# A minibinder on the basic surface of a Nesterenkonia YlxR family protein

The surface covered by this binder, on a YlxR family protein from Nesterenkonia, is rich in arginine and lysine presented by helix, loops and a strand. These side chains offer charged tips for salt bridges and hydrogen bonds, and long aliphatic stems for packing.

Target sequence: MVPIRTCVGCRSQTEQDSAVRFVLDGDQVVLDAERKRPGRGAWLHRSRQCFETALKRRSFNRAFRKPVDTAQLAFEDFERLTTAKKAGWKEMNTR

Starting binder, 89 residues: SREYRNMLIELIKEYIEFIDKAKTKKEVVDDLEDIVDTAKETGDRRLTRRIKRKVNRAKRRFRRTGDLEQLKRDAKRIARIVLNFLENN

Predicted structure:
């Protein structure tokens, strides 16, 4: 059974595998693409809308219960990591 | 903590500014949801229930009237309840 997480962007629930985990490194919000970093996690759907909503509404501040730094987060990095992981298994399957 | 409460105060003030600038029902409802979430972060269950009830009432009034400016006034009133709680507790 896959854990269920609440997206901090849209507040809807999603399966963990369909979401991306973020954690703190000091005050900086960083991607945790492999879900191996310790600490409190925040989760987003794999969508531009949820990513942009979370930034606009400062959802990470509430999720981590303090002011946090999101300046280094870019949707392109978020999307690329997700896409590269899925594309990798598909490319191997064609061989 | 005092820093955490100060952060919530600043968030509520920002939501009031967003409500003032809002041009659509969706924008105001998004601000109302952030206000509810901020009330939850106070840890006070009575406040949170009060805020949720007021948000639902404001949404029902808007469904009946279509009056966006009234929805914005209701939303700001609700935000100020949370702000006052944070500043006095």
């Amino acid at each position: 059974m896959v854990p269920i997480r609440t997206c901090v962007g849209c507040r809807s629930q999603t399966e963990q595998d369909s979401a991306v985990r973020f954690v703190l490194d000091g005050d900086q919000v960083v991607l945790d693409a492999e879900r191996k970093r310790p600490g409190r996690g925040a989760w987003l759907h794999r969508s531009r809308q949820c990513f942009e909503t979370a930034l606009k509404r400062r959802s990470f501040n509430r999720a981590f219960r303090k002011p946090v730094d999101t300046a280094q987060l870019a949707f392109e990095d978020f999307e690329r990591l997700t896409t590269a992981k899925k594309a990798g298994w598909k490319e191997m399957n064609t061989r | 903590s005092r820093e955490y409460r100060n952060m919530l105060i600043e968030l509520i003030k920002e939501y009031i500014e967003f409500i003032d600038k809002a041009k659509t029902k969706k924008e105001v409802v998004d601000d109302l949801e952030d206000i509810v979430d901020t009330a939850k972060e106070t840890g006070d269950r009575r406040l949170t229930r009060r805020i949720k009830r007021k948000v639902n009432r404001a949404k029902r009034r808007f469904r009946r009237t279509g009056d966006l400016e009234q929805l914005k006034r209701d939303a700001k009133r609700i935000a100020r309840i949370v702000l006052n709680f944070l500043e006095n507790n």

At the outset, the binder's first helix lay against target Arg58, Asn61, Arg62 and Arg65 to Pro67, while its second directed carboxylates at target Arg11, Arg57, Arg62 and Arg65. Each variant of the binder was made from, and compared with, the best design so far, called the reference. All structures and outcomes here were computed, and none was tested experimentally.

## Y4D/M7L

Y4D/M7L was predicted to weaken binding. Binder Tyr4 had packed against target Arg65, and binder Met7 against target Asn61, Arg65, Lys66 and Pro67. The variant could not be placed reliably. Losing the ring or branching the flexible methionine may have spoiled this packing.

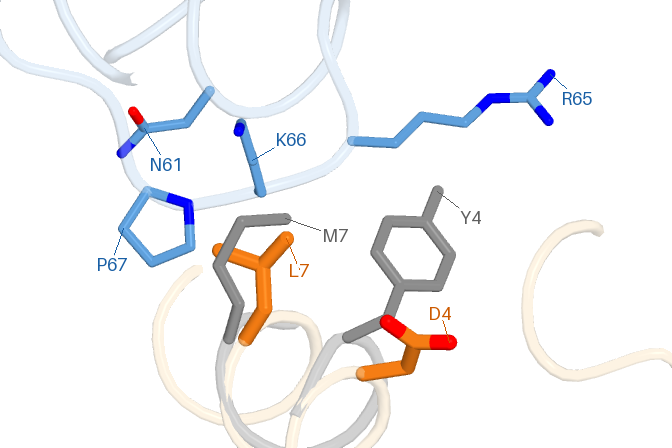
Y4D/M7L beside target Asn61, Arg65, Lys66 and Pro67, with old side chains in gray, new ones in orange and target residues in blue. In every panel, a dashed line is a polar contact in that particular model; the description keeps to bonds found in a majority of the models.

## E41D

The predicted effect of E41D was negative. Binder Glu41 had formed a salt bridge with target Arg65, and no dependable pose emerged with aspartate. The charge was unchanged, so a shorter reach may have been the difficulty in this background.

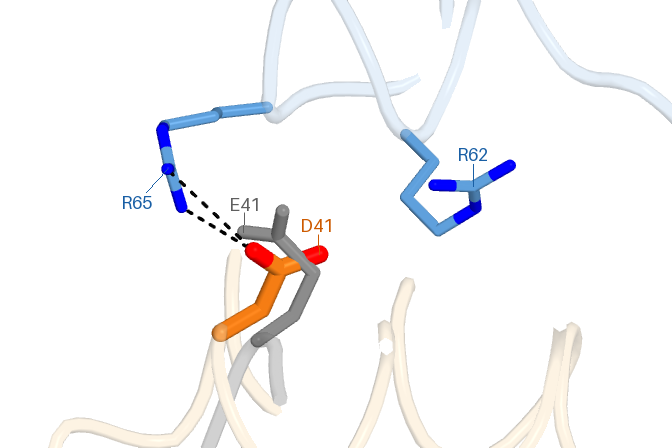
E41D with target Arg62 and Arg65.

## L11Q/D34Y

The L11Q/D34Y variant was predicted to bind much more weakly. Binder Leu11 had rested on target Arg58 and Arg62, while binder Asp34 paired with target Arg11, Arg57 and Arg62. The new arrangement was uncertain, but the loss of either a nonpolar contact or a central charge could have been costly.

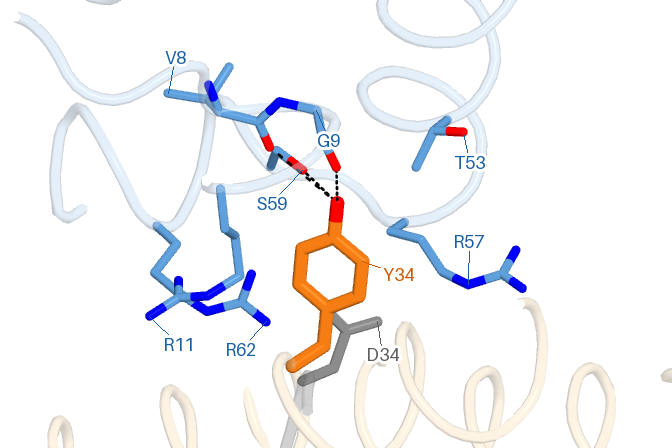
D34Y among target Arg11, Arg57, Arg62 and their neighbors.

## M7T/E14M

M7T/E14M was predicted to strengthen binding and became the reference. Binder Thr7 kept methionine's contacts with target Asn61, Arg65 and Lys66, though not Pro67. Binder Met14 exchanged glutamate's salt bridge to target Arg58 for packing on both Arg57 and Arg58. Elsewhere, binder Glu3 reached target Lys66, and binder Leu11 left target Arg58. Covering arginine stems may have outweighed an exposed ion pair, although neither edit was tested alone.

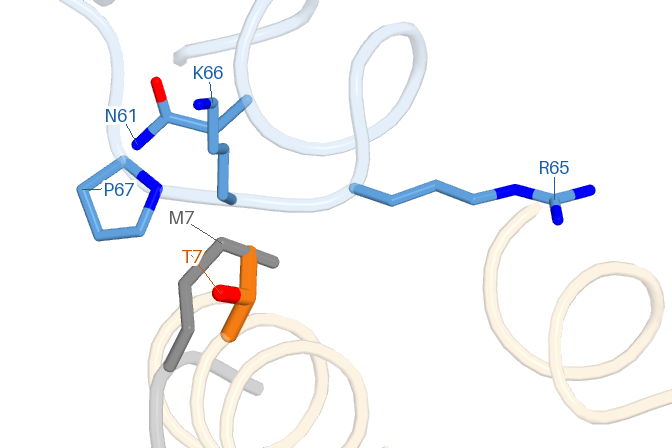
M7T with target Asn61, Arg65, Lys66 and Pro67.

## T7S/L8Q/D30E

For T7S/L8Q/D30E, the predicted effect was strongly negative. Binder Thr7 had packed on target Asn61, Arg65 and Lys66, whereas binder Leu8 only grazed target Arg62, and binder Asp30 only grazed target Arg11 and Arg57. With no reliable pose, the loss of threonine's methyl group was just one possible cause.

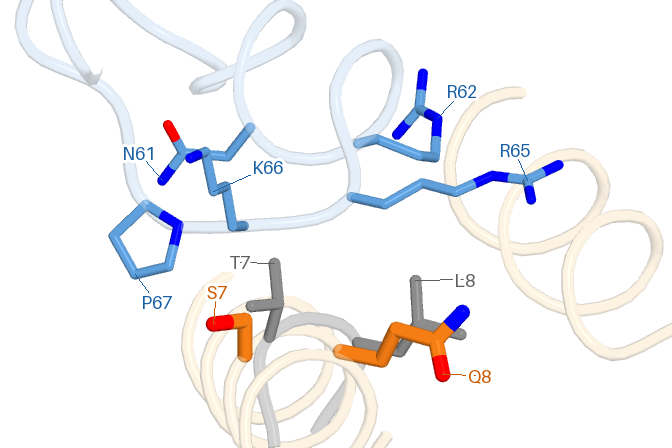
T7S and L8Q overlaid on the reference pose, near target Asn61, Arg62, Arg65, Lys66 and Pro67.

## Y4M/T7A

With Y4M/T7A, the binder was predicted to bind more weakly. Its Met4 still lay against target Arg65. Its Ala7 touched target Lys66 and Pro67 but lacked threonine's contacts with Asn61 and Arg65, while binder Leu11 picked up Asn61. The smaller side chains probably covered this patch less well.

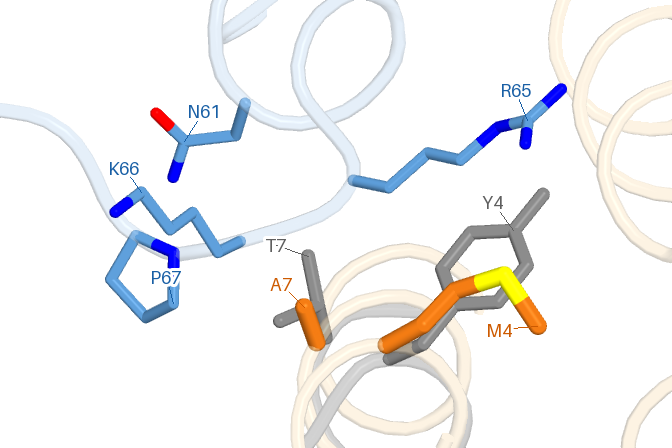
Y4M/T7A beside target Asn61, Arg65, Lys66 and Pro67.

## E3K/D34N

E3K/D34N was predicted to weaken binding sharply. Binder Glu3 had touched target Lys66, and binder Asp34 had formed salt bridges with target Arg11, Arg57 and Arg62. The variant's position was unresolved. Both edits made the binder more positive opposite a basic surface, which plausibly reduced the attraction.

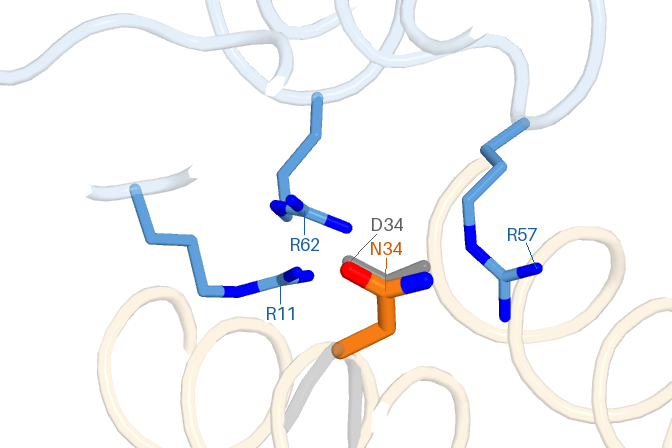
D34N laid onto the reference pose, with target Arg11, Arg57 and Arg62.

## D31E

D31E alone had a large negative predicted effect. The salt bridge from binder Asp31 to target Arg57 gave way to an uncertain pose. Since glutamate kept the charge and added only a methylene group, this site appeared to depend on exact placement of the carboxylate.

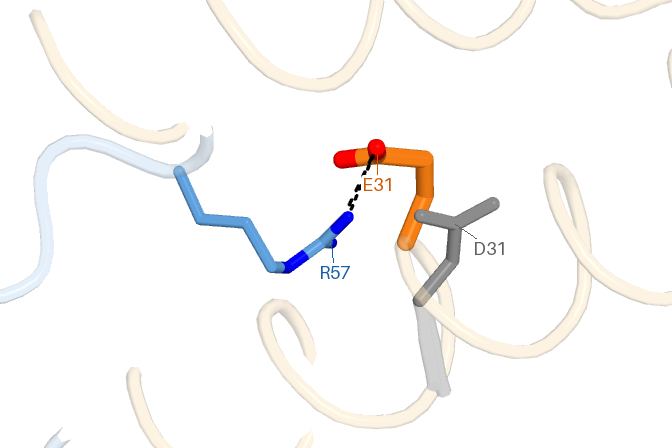
D31E with target Arg57.

## Y4F/D30K/E41D

The Y4F/D30K/E41D variant was predicted to bind more tightly, and all three edits were carried forward. Binder Phe4 preserved the packing on target Arg65. Binder Lys30 packed on target Arg57 despite their like charges, where aspartate had made only slight contact. Binder Glu41 had by then come to rest on target Arg62, and Asp41 added a salt bridge to that contact. Binder Phe18 also gained target Lys56, while binder Thr7 lost target Arg65 and binder Glu33 lost target Arg11.

E41D had been unfavorable by itself in the starting design. Its new partner may have suited a shorter acid, or the other edits may have offset a cost.

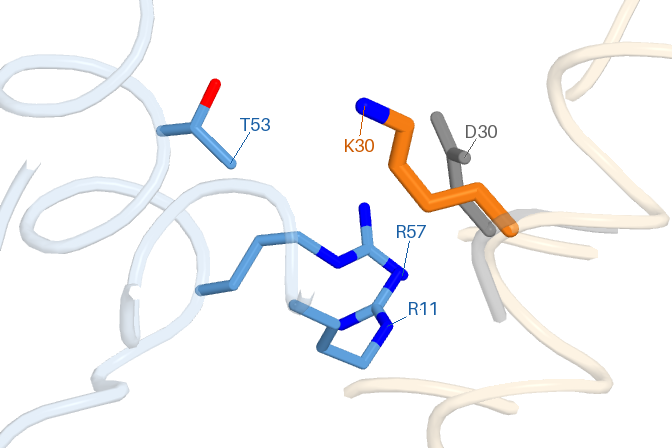
D30K near target Arg11, Thr53 and Arg57.

## F18A/D41N

Predicted binding was far weaker with F18A/D41N. Binder Phe18 had covered target Lys56 and Arg57, and binder Asp41 had paired with target Arg62. No trustworthy pose was obtained. Alanine removed the ring and asparagine removed the charge, and either loss might have been responsible.

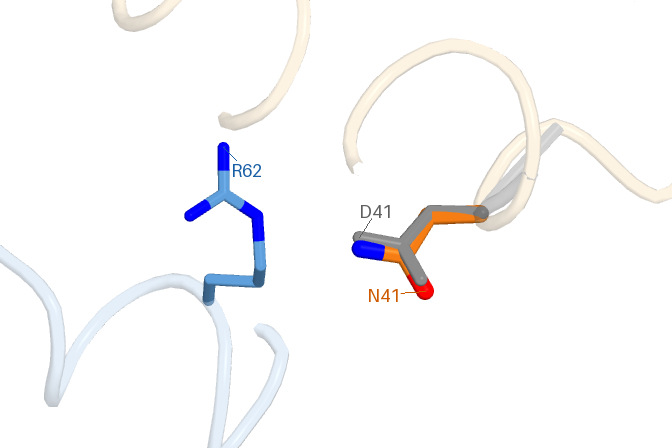
D41N superimposed on the reference pose beside target Arg62.

## F4D

F4D was predicted to weaken binding greatly. Binder Phe4 had packed against target Arg65, and the aspartate variant could not be docked with confidence. An acid might seem a natural partner for arginine, but this edit suggested that the position needed a broad packing surface more than an opposite charge.

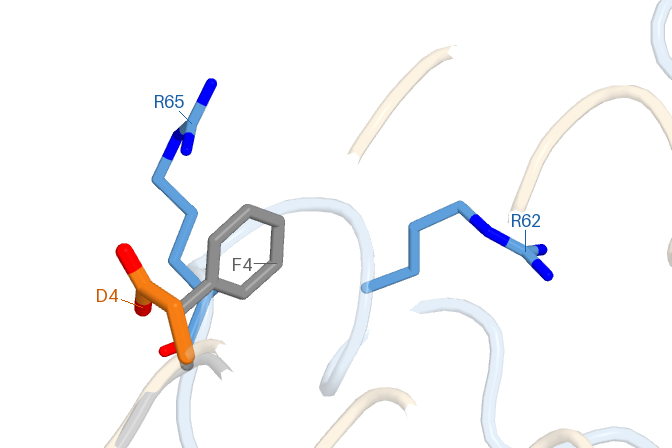
F4D laid onto the reference pose, with target Arg62 and Arg65.

## Y15R/D31R

The predicted effect of Y15R/D31R was severely negative. Binder Tyr15 had hydrogen-bonded to target Arg62, and binder Asp31 had paired with target Arg57. The resulting pose was unreliable. Each edit replaced an arginine's partner with another arginine, so repulsion was a likely contributor.

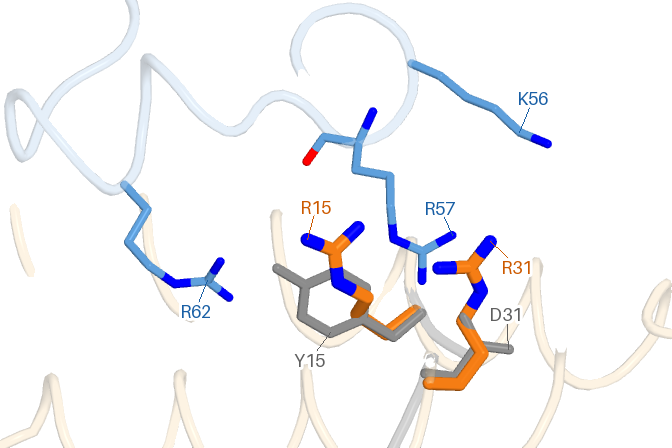
Y15R/D31R overlaid on the reference pose, near target Lys56, Arg57 and Arg62.

## T38E

The T38E variant was predicted to bind far more weakly. Binder Thr38 had hydrogen-bonded to target Arg62. Glutamate packed on that arginine and formed a salt bridge with it, but the hydrogen bond from binder Tyr15 to Arg62 disappeared. The larger side chain may have disrupted a well-fitted set of polar contacts that the new ion pair could not replace.

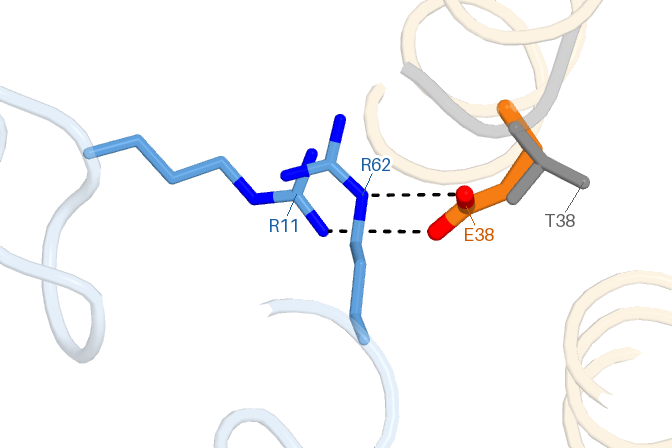
T38E with target Arg11 and Arg62.

## F18Y

F18Y left predicted binding about the same and was not retained. Binder Tyr18 kept the ring's packing on target Lys56 and Arg57 and added a hydrogen bond to the Lys56 backbone. Binder Asp34 meanwhile lost its salt bridge to target Arg11. These changes may have balanced, or both may have mattered little.

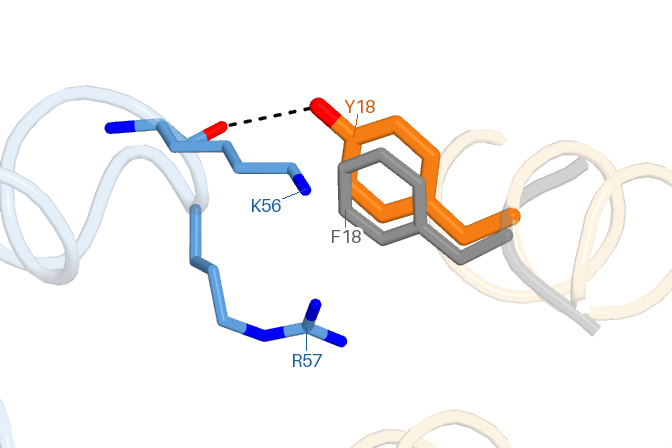
F18Y beside target Lys56 and Arg57.

## D37E

D37E had a positive predicted effect and gave a new reference. Binder Asp37, paired with target Arg11 and Arg62 at the start, had been left skimming both. Glutamate packed on Arg11 and formed a salt bridge with it, while binder Asp34 gave up its own bridge to that residue. The added length apparently made position 37 a better partner for Arg11.

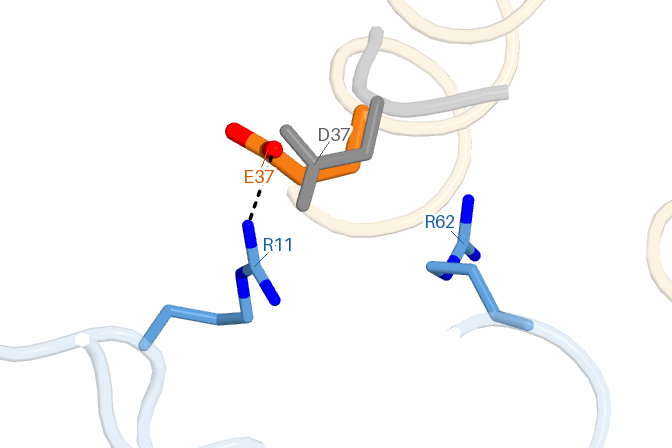
D37E with target Arg11 and Arg62.

## E3Q

E3Q made no appreciable difference to predicted binding, and the reference stayed in place. Binder Gln3 packed on target Lys66 as glutamate had, and a hydrogen bond involving backbone appeared between binder Asp34 and target Arg62. A negative charge at position 3 therefore seemed dispensable.

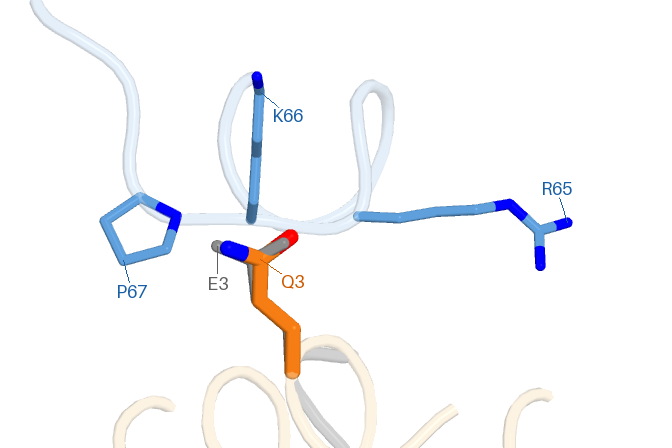
E3Q near target Arg65, Lys66 and Pro67.

## L11I/D31K/D34E

L11I/D31K/D34E was predicted to weaken binding markedly. Binder Leu11 had packed on target Arg62, and binder Asp31 and Asp34 had both paired with target Arg57. The variant had no well-defined pose. Reversing one charge and lengthening the other acid probably disturbed the recognition of Arg57, though isoleucine's different branching could also have contributed.

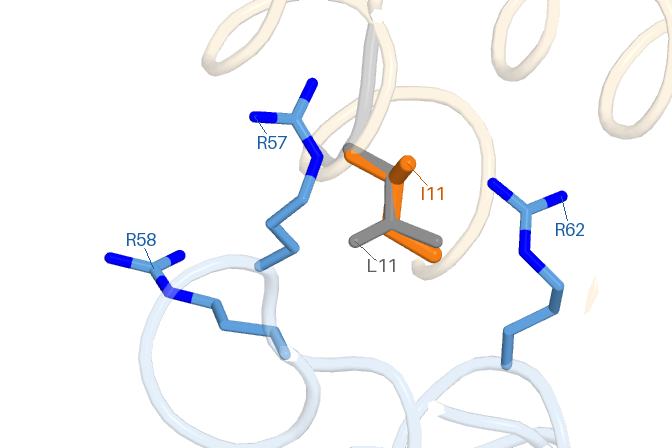
L11I laid onto the reference pose, with target Arg57, Arg58 and Arg62.

## The resulting design and the target's preferences

The best design overall carried Y4F/M7T/E14M/D30K/D37E/E41D. It had a confidently modelled interface and was predicted to bind much more tightly than the starting binder.

Final binder sequence: SREFRNTLIELIKMYIEFIDKAKTKKEVVKDLEDIVETAKDTGDRRLTRRIKRKVNRAKRRFRRTGDLEQLKRDAKRIARIVLNFLENN

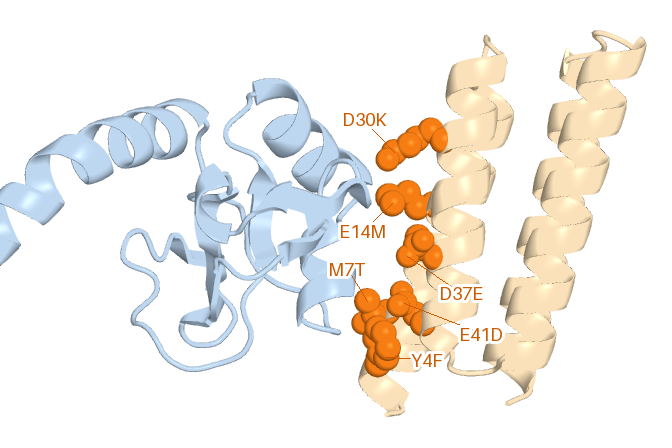
The final complex, with the target in pale blue, the binder in pale orange and side chains that differ from the start as orange spheres.

On the binder's first helix, the predictions favored packing against the target's long side chains. This meant an aromatic ring at position 4 for target Arg65, threonine at 7 for Asn61 and Lys66, leucine at 11 for Arg62, methionine at 14 for Arg57 and Arg58, and phenylalanine or tyrosine at 18 for Lys56 and Arg57. The evidence for positions 7, 11 and 14 came only from combined edits. Position 3 accepted glutamate or glutamine.

On the second helix, they favored acids of the appropriate length: aspartates at 31 and 34 for target Arg57, glutamate at 37 for target Arg11 and, in the later background, aspartate at 41 for target Arg62. That arginine also took hydrogen bonds from binder Tyr15 and Thr38. Lysine at binder position 30 was compatible with this arrangement, but its own effect was never isolated.

The predictions argued most clearly against aspartate at binder position 4 and glutamate at 31 or 38. Variants that shrank Thr7 or Phe18, replaced Asp34, or put a positive charge at 15 or 31 also fared poorly, always in company with other edits. Basic as this surface was, the predictions favored negative charge only where it fitted the surrounding packing and hydrogen bonds.